Scientist: How does an antibody cover a surface where leucines and phenylalanines lie among charged and polar side chains? That is the problem posed by this mostly helical site on the J domain of the co-chaperone HscB homolog from Aeromonas salmonicida.

The target sequence is: NHFELFGLVEGFELDTRKLADTYRQLQTQFHPDRFATAPEREQLVAVQRAAQINDAYTTLKTPLRRAEYLLSL

The starting antibody Fv is: VH: EVQLVQSGAEVKKPGSSVKVSCKASGYTFNFYDISWVRQAPGQGLEWMGEIILNYDLTYYAQKFQGRVTITADESTSTAYMELSSLRSEDTAVYYCARPNPILTEFNYWGQGTLVTVSS VL: NFMLTQPHSVSESPGKTVTISCTRSSGSIGDNFVQWYQQRPGSAPTTVIYRNTDRPSGVPDRFSGSIDSSSNSASLTISGLKTEDEADYYCQSRDYSLSAVVFGGGTKLTVL

In silico complex, binder last:
């Protein structure tokens, strides 16, 4: 789940600064420029990881989406 | 609960192959990766490679390229590591582990499989 | 790929504090998350620190992790040492653009 991916304790209360800082580091690591010379399959994995990171971040960063996500669990 | 249960210890002769299994339970098998890590007696942890099940992609550490094959059987939720052309220095405990796909933490490990290579 | 270098062994008395270093050979230590594992004889490793500084549930707060950009290293600090802390400790990191997982060489902690 999204909490596990970011290494966060599942729950409505979370450290939003830690979430944002983790997200920024991950954006840098999975930036397309870092994979420009990698084989095509590695580039594909990087794109999919970036999408997974973005989806988890946008779901968790706002209280409403976070609450909706928790209910879906 | 997440569990990784490996096949039993093996004794092999130099030049042969070994195939270690890792049966996963407690989660959706195809949504996660499986890594293989070995540890020779008295030595440190050595990453061998991994299979990214969601994308059907395998990575191998350069040291093992050409000798290791990592596969999986979705229907049995089981990953396999096969190491060929065994030498005495391949004597080690072989672990499977499930890494966090983003943080790269190895947060679930199998119990380990001792492979002994002796003449 | 890069290497992670740890001291081979460290020792200290119960109740004291030790710090185990993990120095990255190329690239910045801060670019990728660092994990620390404890391993006792006959057992698989277990996580004591992940994401540079965080503790999994059940790990005592006397275990802490840190990053030092100036020395390009990570550190595991164990305060209030107990005899049960005697184990091997490994740092680990990964840069996905390099495709390989890197473990440090391991540090044997002796509590005298």
């Amino acid at each position: 789940n999204h909490f596990e991916l970011f290494g966060l304790v599942e729950g409505f209360e979370l450290d939003t600064r830690k979430l944002a800082d983790t997200y920024r580091q991950l954006q840098t690591q999975f930036h397309p420029d870092r994979f420009a010379t990698a084989p095509e399959r590695e580039q594909l994995v990087a794109v999919q990881r970036a999408a997974q990171i973005n989806d988890a971040y946008t779901t968790l960063k706002t209280p409403l989406r976070r609450a909706e996500y928790l209910l879906s669990l | 609960e997440v569990q990784l249960v490996q096949s039993g210890a093996e004794v092999k002769k130099p030049g042969s192959s070994v195939k270690v299994s890792c049966k996963a339970s407690g989660y959706t098998f195809n949504f996660y990766d499986i890594s293989w890590v070995r540890q020779a007696p008295g030595q440190g942890l050595e990453w061998m490679g991994e299979i990214i099940l969601n994308y059907d992609l395998t990575y191998y550490a350069q040291k093992f390229q050409g000798r290791v094959t990592i596969t999986a059987d979705e229907s049995t939720s089981t990953a396999y590591m096969e190491l060929s052309s065994l030498r005495s220095e391949d004597t080690a405990v072989y672990y499977c582990a499930r890494p966090n796909p983003i943080l790269t933490e190895f947060n679930y490990w199998g119990q380990g499989t001792l492979v002994t290579v002796s003449s | 790929n890069f290497m992670l270098t740890q001291p081979h062994s460290v020792s200290e008395s119960p109740g004291k504090t030790v710090t185990i270093s993990c120095t990255r050979s190329s690239g910045s230590i801060g670019d990728n998350f660092v994990q620390w594992y404890q391993q006792r004889p006959g057992s698989a490793p277990t996580t004591v620190i992940y994401r540079n500084t965080d503790r999994p549930s059940g790990v005592p707060d006397r275990f802490s992790g840190s990053i030092d950009s100036s020395s390009n290293s990570a550190s595991l600090t164990i305060s209030g040492l107990k005899t049960e802390d005697e184990a091997d400790y490994y740092c680990q990191s990964r840069d996905y653009s390099l495709s390989a997982v890197v473990f440090g060489g391991g540090t044997k902690l002796t509590v005298l």

Colleague: The structures and effects here come from computed predictions of the interface, not from measurements. Binder residues are labelled heavy or light, and numbering runs sequentially along each chain.

Scientist: Does leucine in place of heavy Ile102, together with serine in place of heavy Asn107, strengthen the binder's hold?

Colleague: Yes, predicted binding is stronger. In CDR-H3, leucine nestles against the same target residues as isoleucine: Leu5, Leu26, Arg49 and Ile53. Serine gives up asparagine's faint contact with target Glu4. Leucine's branching may suit this largely hydrophobic patch better, but neither mutation can be credited alone. Both enter the running best.

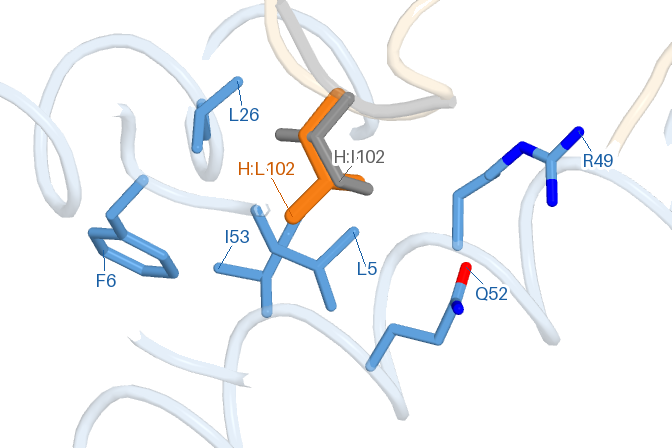
Leucine in place of heavy Ile102, with the old side chain gray, the new one orange, and target Leu5, Phe6, Leu26, Arg49, Gln52 and Ile53 blue. Dashes in these pictures mark polar contacts in a single prediction; the description keeps to bonds found in a majority of the models.

Scientist: Is tyrosine in place of light Arg94 a neutral change?

Colleague: No, it is predicted to be detrimental. This CDR-L3 arginine only grazes target Gln29, and tyrosine finds no lasting partner. Hydrogen bonds appear elsewhere, to target Leu5, Gln29 and Glu42, but light Ser97 stops resting against target Arg34 and Phe35. Arginine may help shape the loop, and it stays.

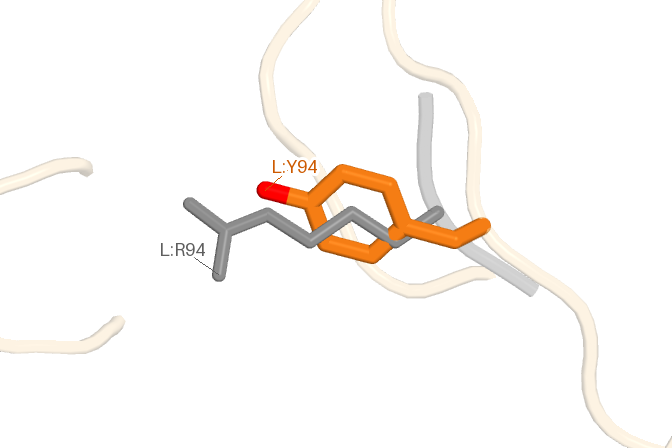
Tyrosine in place of light Arg94, with no target residue near enough to draw.

Scientist: With asparagine in place of light Arg94, is the binder worse than the running best?

Colleague: Yes, it is expected to bind worse. Asparagine also loses the brush with target Gln29, and light Ser97 loses the same packing. Since a large aromatic and a small amide both fall short, I infer that arginine's length or charge matters indirectly.

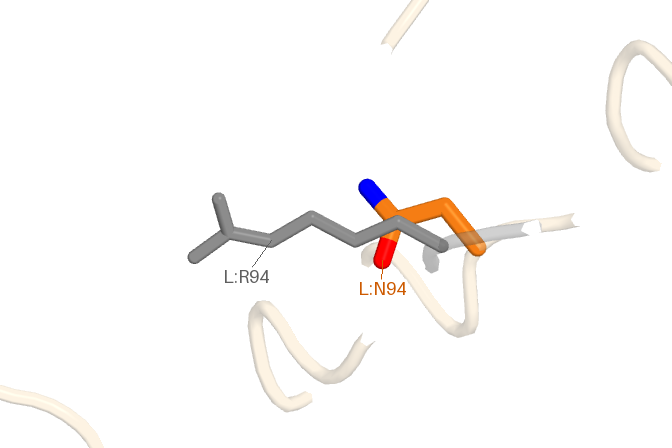
Asparagine in place of light Arg94, with no target residue within drawing range.

Scientist: If we introduce tryptophan in place of heavy Tyr108, should we expect improvement?

Colleague: No, expect a large decline, so tyrosine stays. Neither residue at this CDR-H3 position steadily engages the target. Light Ser97 again comes away from target Arg34 and Phe35, but the contacts do not explain so large a drop.

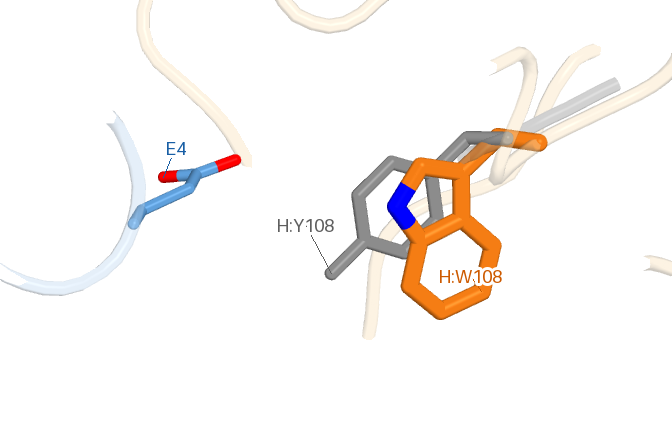
Tryptophan in place of heavy Tyr108, shown with target Glu4.

Scientist: Can you tell me whether arginine in place of heavy Tyr59 damages the interface?

Colleague: It likely benefits binding, according to the prediction. The CDR-H2 tyrosine lies against target Glu42, whereas arginine only just reaches it. A positive charge near that carboxylate may be worth more than the ring's packing. This variant becomes the running best.

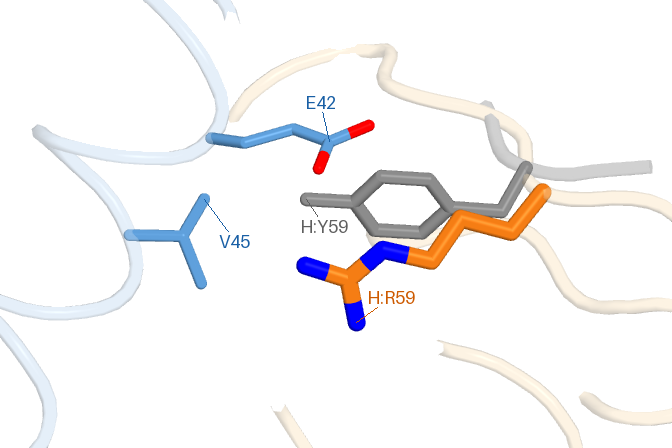
Arginine in place of heavy Tyr59, shown with target Glu42 and Val45.

Scientist: Does glutamine in place of light Phe33 tighten the hold?

Colleague: No, predicted binding gets far weaker. The CDR-L1 ring spreads across target Thr22, Gln25 and Leu26, while glutamine offers only a hydrogen bond to Gln25. That bond apparently cannot replace broad nonpolar coverage of the helix, so phenylalanine remains.

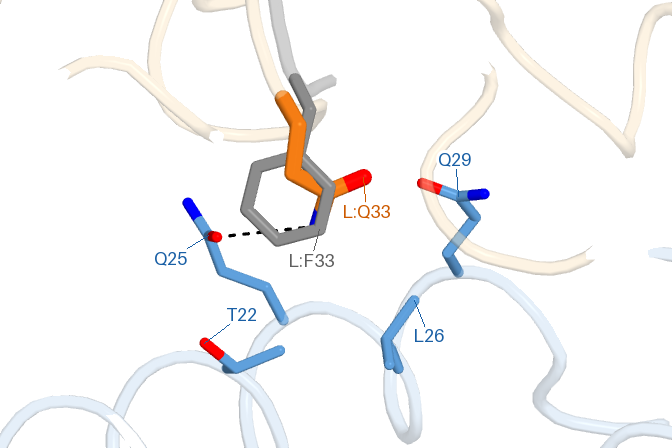
Glutamine in place of light Phe33, shown with target Thr22, Gln25, Leu26 and Gln29.

Scientist: Is histidine in place of light Asn32, with asparagine in place of light Tyr50, neutral for binding?

Colleague: No, the pair is predicted to be severely detrimental and is not kept. In CDR-L1, a hydrogen bond to target Gln29 gives way to glancing contacts with target Gln25, Gln29 and Arg34. The framework tyrosine covers target Gly7 and hydrogen-bonds to its backbone, and the shorter asparagine does neither. Either mutation, or both, could be responsible.

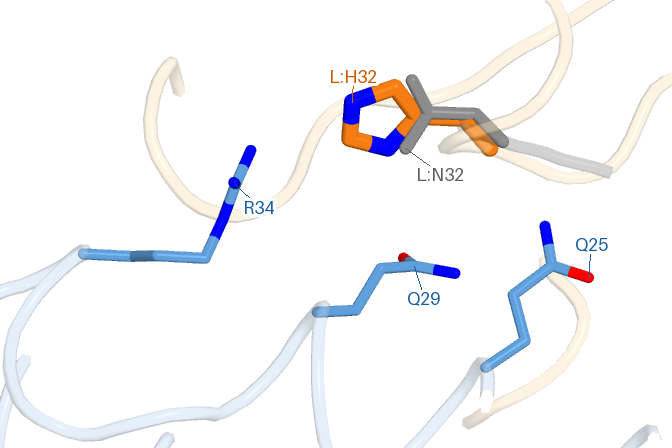
Histidine in place of light Asn32, shown with target Gln25, Gln29 and Arg34.

Scientist: Does glutamate in place of light Asp95 make a worse binder than the running best?

Colleague: No, modelled binding is about the same. Despite keeping the charge, glutamate loses this CDR-L3 position's salt bridge to target Arg34. Nearby packing rearranges: among other shifts, light Tyr96 trades target Phe30 for Arg34, and light Leu98 picks up target Gln29 and Phe30. Gains may offset losses. Aspartate stays.

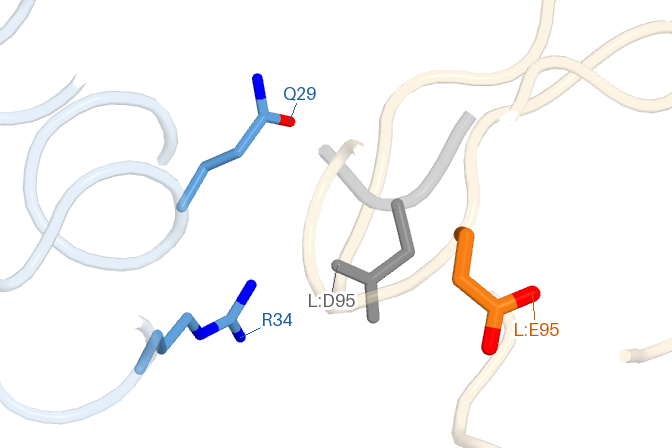
Glutamate in place of light Asp95, shown with target Gln29 and Arg34.

Scientist: Should we expect improvement from threonine in place of light Asn32?

Colleague: No, expect no meaningful change. Threonine forfeits the hydrogen bond to target Gln29 and merely skims Gln25, while light Ser97 leaves target Phe35. However, light Asp31 gains a backbone hydrogen bond with target Gln29, which may compensate. The running best is unchanged.

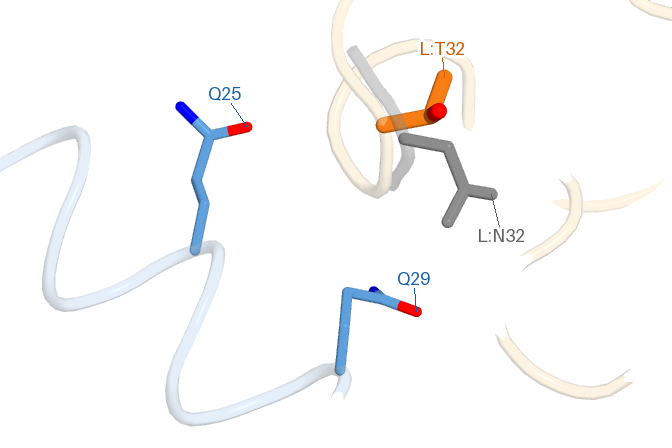
Threonine in place of light Asn32, shown with target Gln25 and Gln29.

Scientist: Would glutamate in place of heavy Leu102, plus alanine in place of light Phe33, damage the interface?

Colleague: Yes, predicted binding suffers greatly, and neither mutation is kept. Leucine sits among target Leu5, Leu26, Phe30, Arg49 and Ile53, and phenylalanine covers target Thr22, Gln25 and Leu26. The variant cannot be placed reliably on the target, so its contacts are unknown. Burying a charge and removing a ring could each be costly, but their effects cannot be separated.

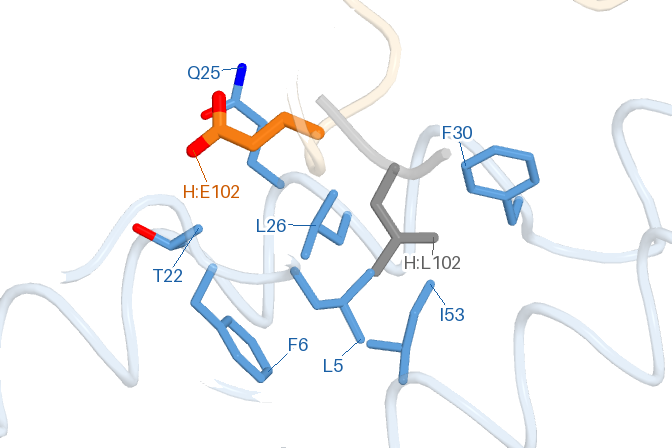
Glutamate in place of heavy Leu102, shown with target residues including Leu5, Leu26, Phe30 and Ile53.

Scientist: Does serine in place of light Tyr96 strengthen the grip on the target?

Colleague: Yes, computed binding strengthens. The CDR-L3 tyrosine leans on target Gln29, Phe30 and Phe35, whereas serine makes a backbone hydrogen bond with target Arg34. Light Ser97 leaves target Phe35, but light Leu98 now covers both phenylalanines, and heavy Leu102 reaches target Phe6. The smaller residue may let its neighbours settle better. This variant is the new running best.

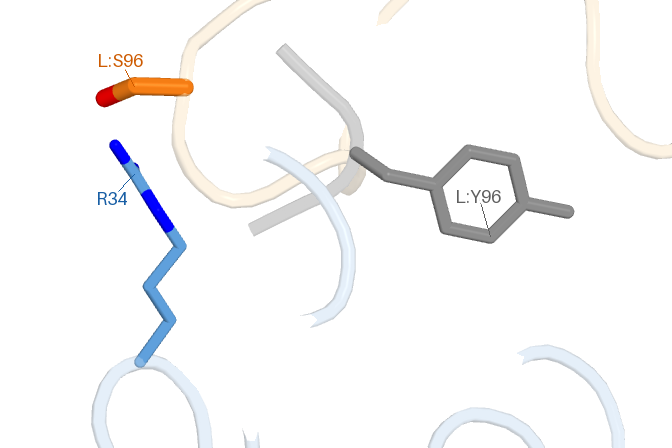
Serine in place of light Tyr96, shown with target Arg34 and with the old binder laid onto the new pose.

Scientist: Is isoleucine in place of heavy Pro101 neutral as far as binding goes?

Colleague: No, it is predicted to be highly detrimental. Proline rests on target Leu5, while isoleucine meets target Arg49 instead. Some contacts form elsewhere, but heavy Tyr32 loses its hydrogen bond to target Glu4, and light Arg51 loses its bond to target Gly7 and its packing against Lys18. Proline's rigidity probably helps position CDR-H3, and it stays.

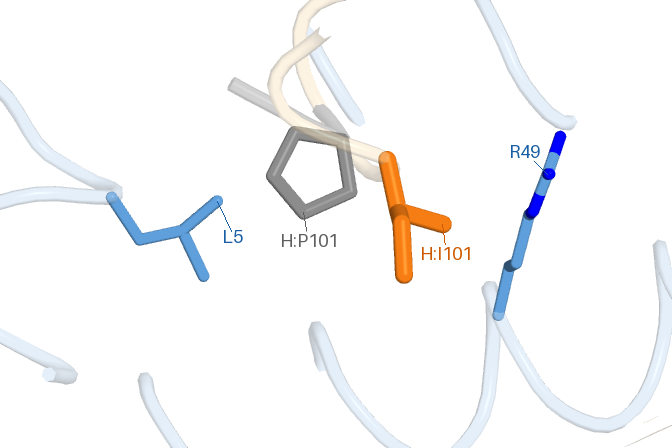
Isoleucine in place of heavy Pro101, shown with target Leu5 and Arg49.

Scientist: Is the variant with glutamine in place of heavy Leu103 worse than the running best?

Colleague: Yes, it is predicted to bind worse. This CDR-H3 leucine lightly brushes target Leu5, Phe6 and Gly7. Glutamine hydrogen-bonds to the backbone of the first two and presses against Phe6. Despite further gains elsewhere, light Arg51 loses its bonds to the target backbone at Phe6 and Gly7, and its packing against Lys18. The amide may compete with that arginine, so leucine is retained.

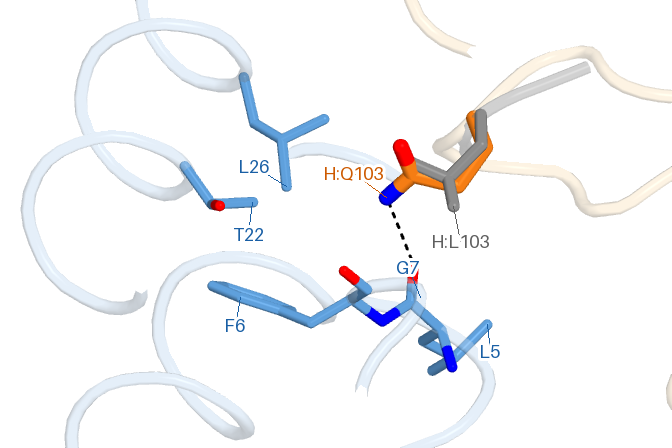
Glutamine in place of heavy Leu103, shown with target Leu5, Phe6, Gly7, Thr22 and Leu26.

Scientist: If we introduce serine in place of light Asn52 and phenylalanine in place of light Ser97, should the binder improve?

Colleague: No, expect much the same binding. CDR-L2 loses a marginal contact with target Gln25. In CDR-L3, the original serine skims target Phe35, and the new ring does little more, grazing target Arg34 and Phe35. Both positions look peripheral here, and neither mutation is carried forward.

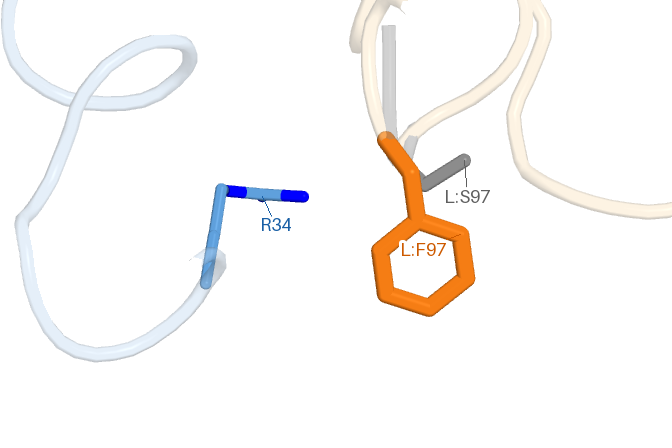
Phenylalanine in place of light Ser97, shown with target Arg34.

Scientist: Can you say whether glutamate in place of heavy Asn54 harms the interface?

Colleague: Predicted binding likely holds. Neither side chain at this CDR-H2 position keeps contact with the target, so the added charge seems to find no partner. The running best stands.

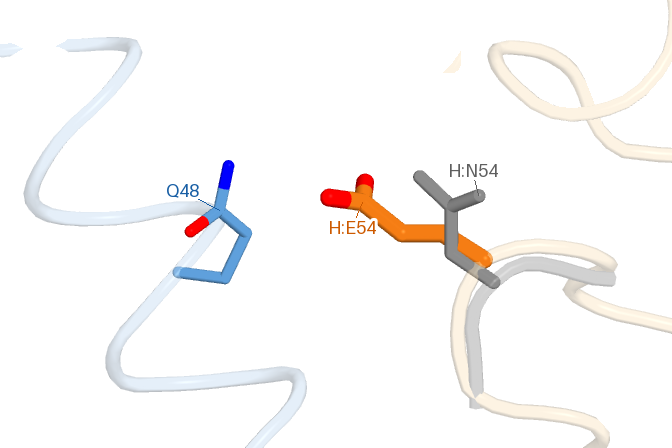
Glutamate in place of heavy Asn54, shown with target Gln48.

Scientist: Which design is best overall?

Colleague: The one with leucine in place of heavy Ile102, serine in place of heavy Asn107, arginine in place of heavy Tyr59 and serine in place of light Tyr96. It is predicted to bind far better than the start, with a confidently modelled interface in which heavy Arg59 forms a salt bridge to target Glu42.

Its sequence is: VH: EVQLVQSGAEVKKPGSSVKVSCKASGYTFNFYDISWVRQAPGQGLEWMGEIILNYDLTRYAQKFQGRVTITADESTSTAYMELSSLRSEDTAVYYCARPNPLLTEFSYWGQGTLVTVSS VL: NFMLTQPHSVSESPGKTVTISCTRSSGSIGDNFVQWYQQRPGSAPTTVIYRNTDRPSGVPDRFSGSIDSSSNSASLTISGLKTEDEADYYCQSRDSSLSAVVFGGGTKLTVL

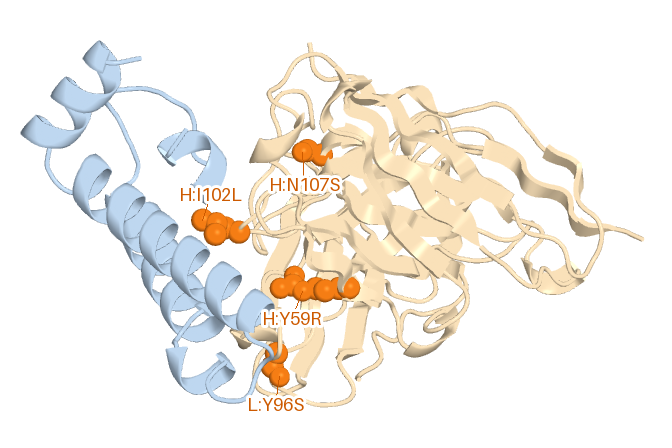
The whole final complex, with the target pale blue, the binder pale orange, and side chains that differ from the start as orange spheres.

Scientist: So what does this target want from a binder?

Colleague: The predictions favor a nonpolar centre: heavy Pro101 on target Leu5, heavy Leu102 in the patch around target Leu26 and Ile53, and light Phe33 across the helix from target Thr22 to Leu26. Around it they favor complementary charges, with heavy Asp33, Arg59 and Arg98 facing target Arg49, Glu42 and Glu4 respectively, and light Asp54 facing target Lys18. Light Tyr50 and Arg51 bond to the target backbone around Gly7, and a small serine at light position 96 goes with light Leu98 covering target Phe30 and Phe35.

They disfavor polar replacements at light Phe33 and heavy Leu103, even ones that add hydrogen bonds, and giving up the proline at heavy position 101. They also favor keeping light Arg94 and heavy Tyr108, because little contact with the target does not make a residue free to change.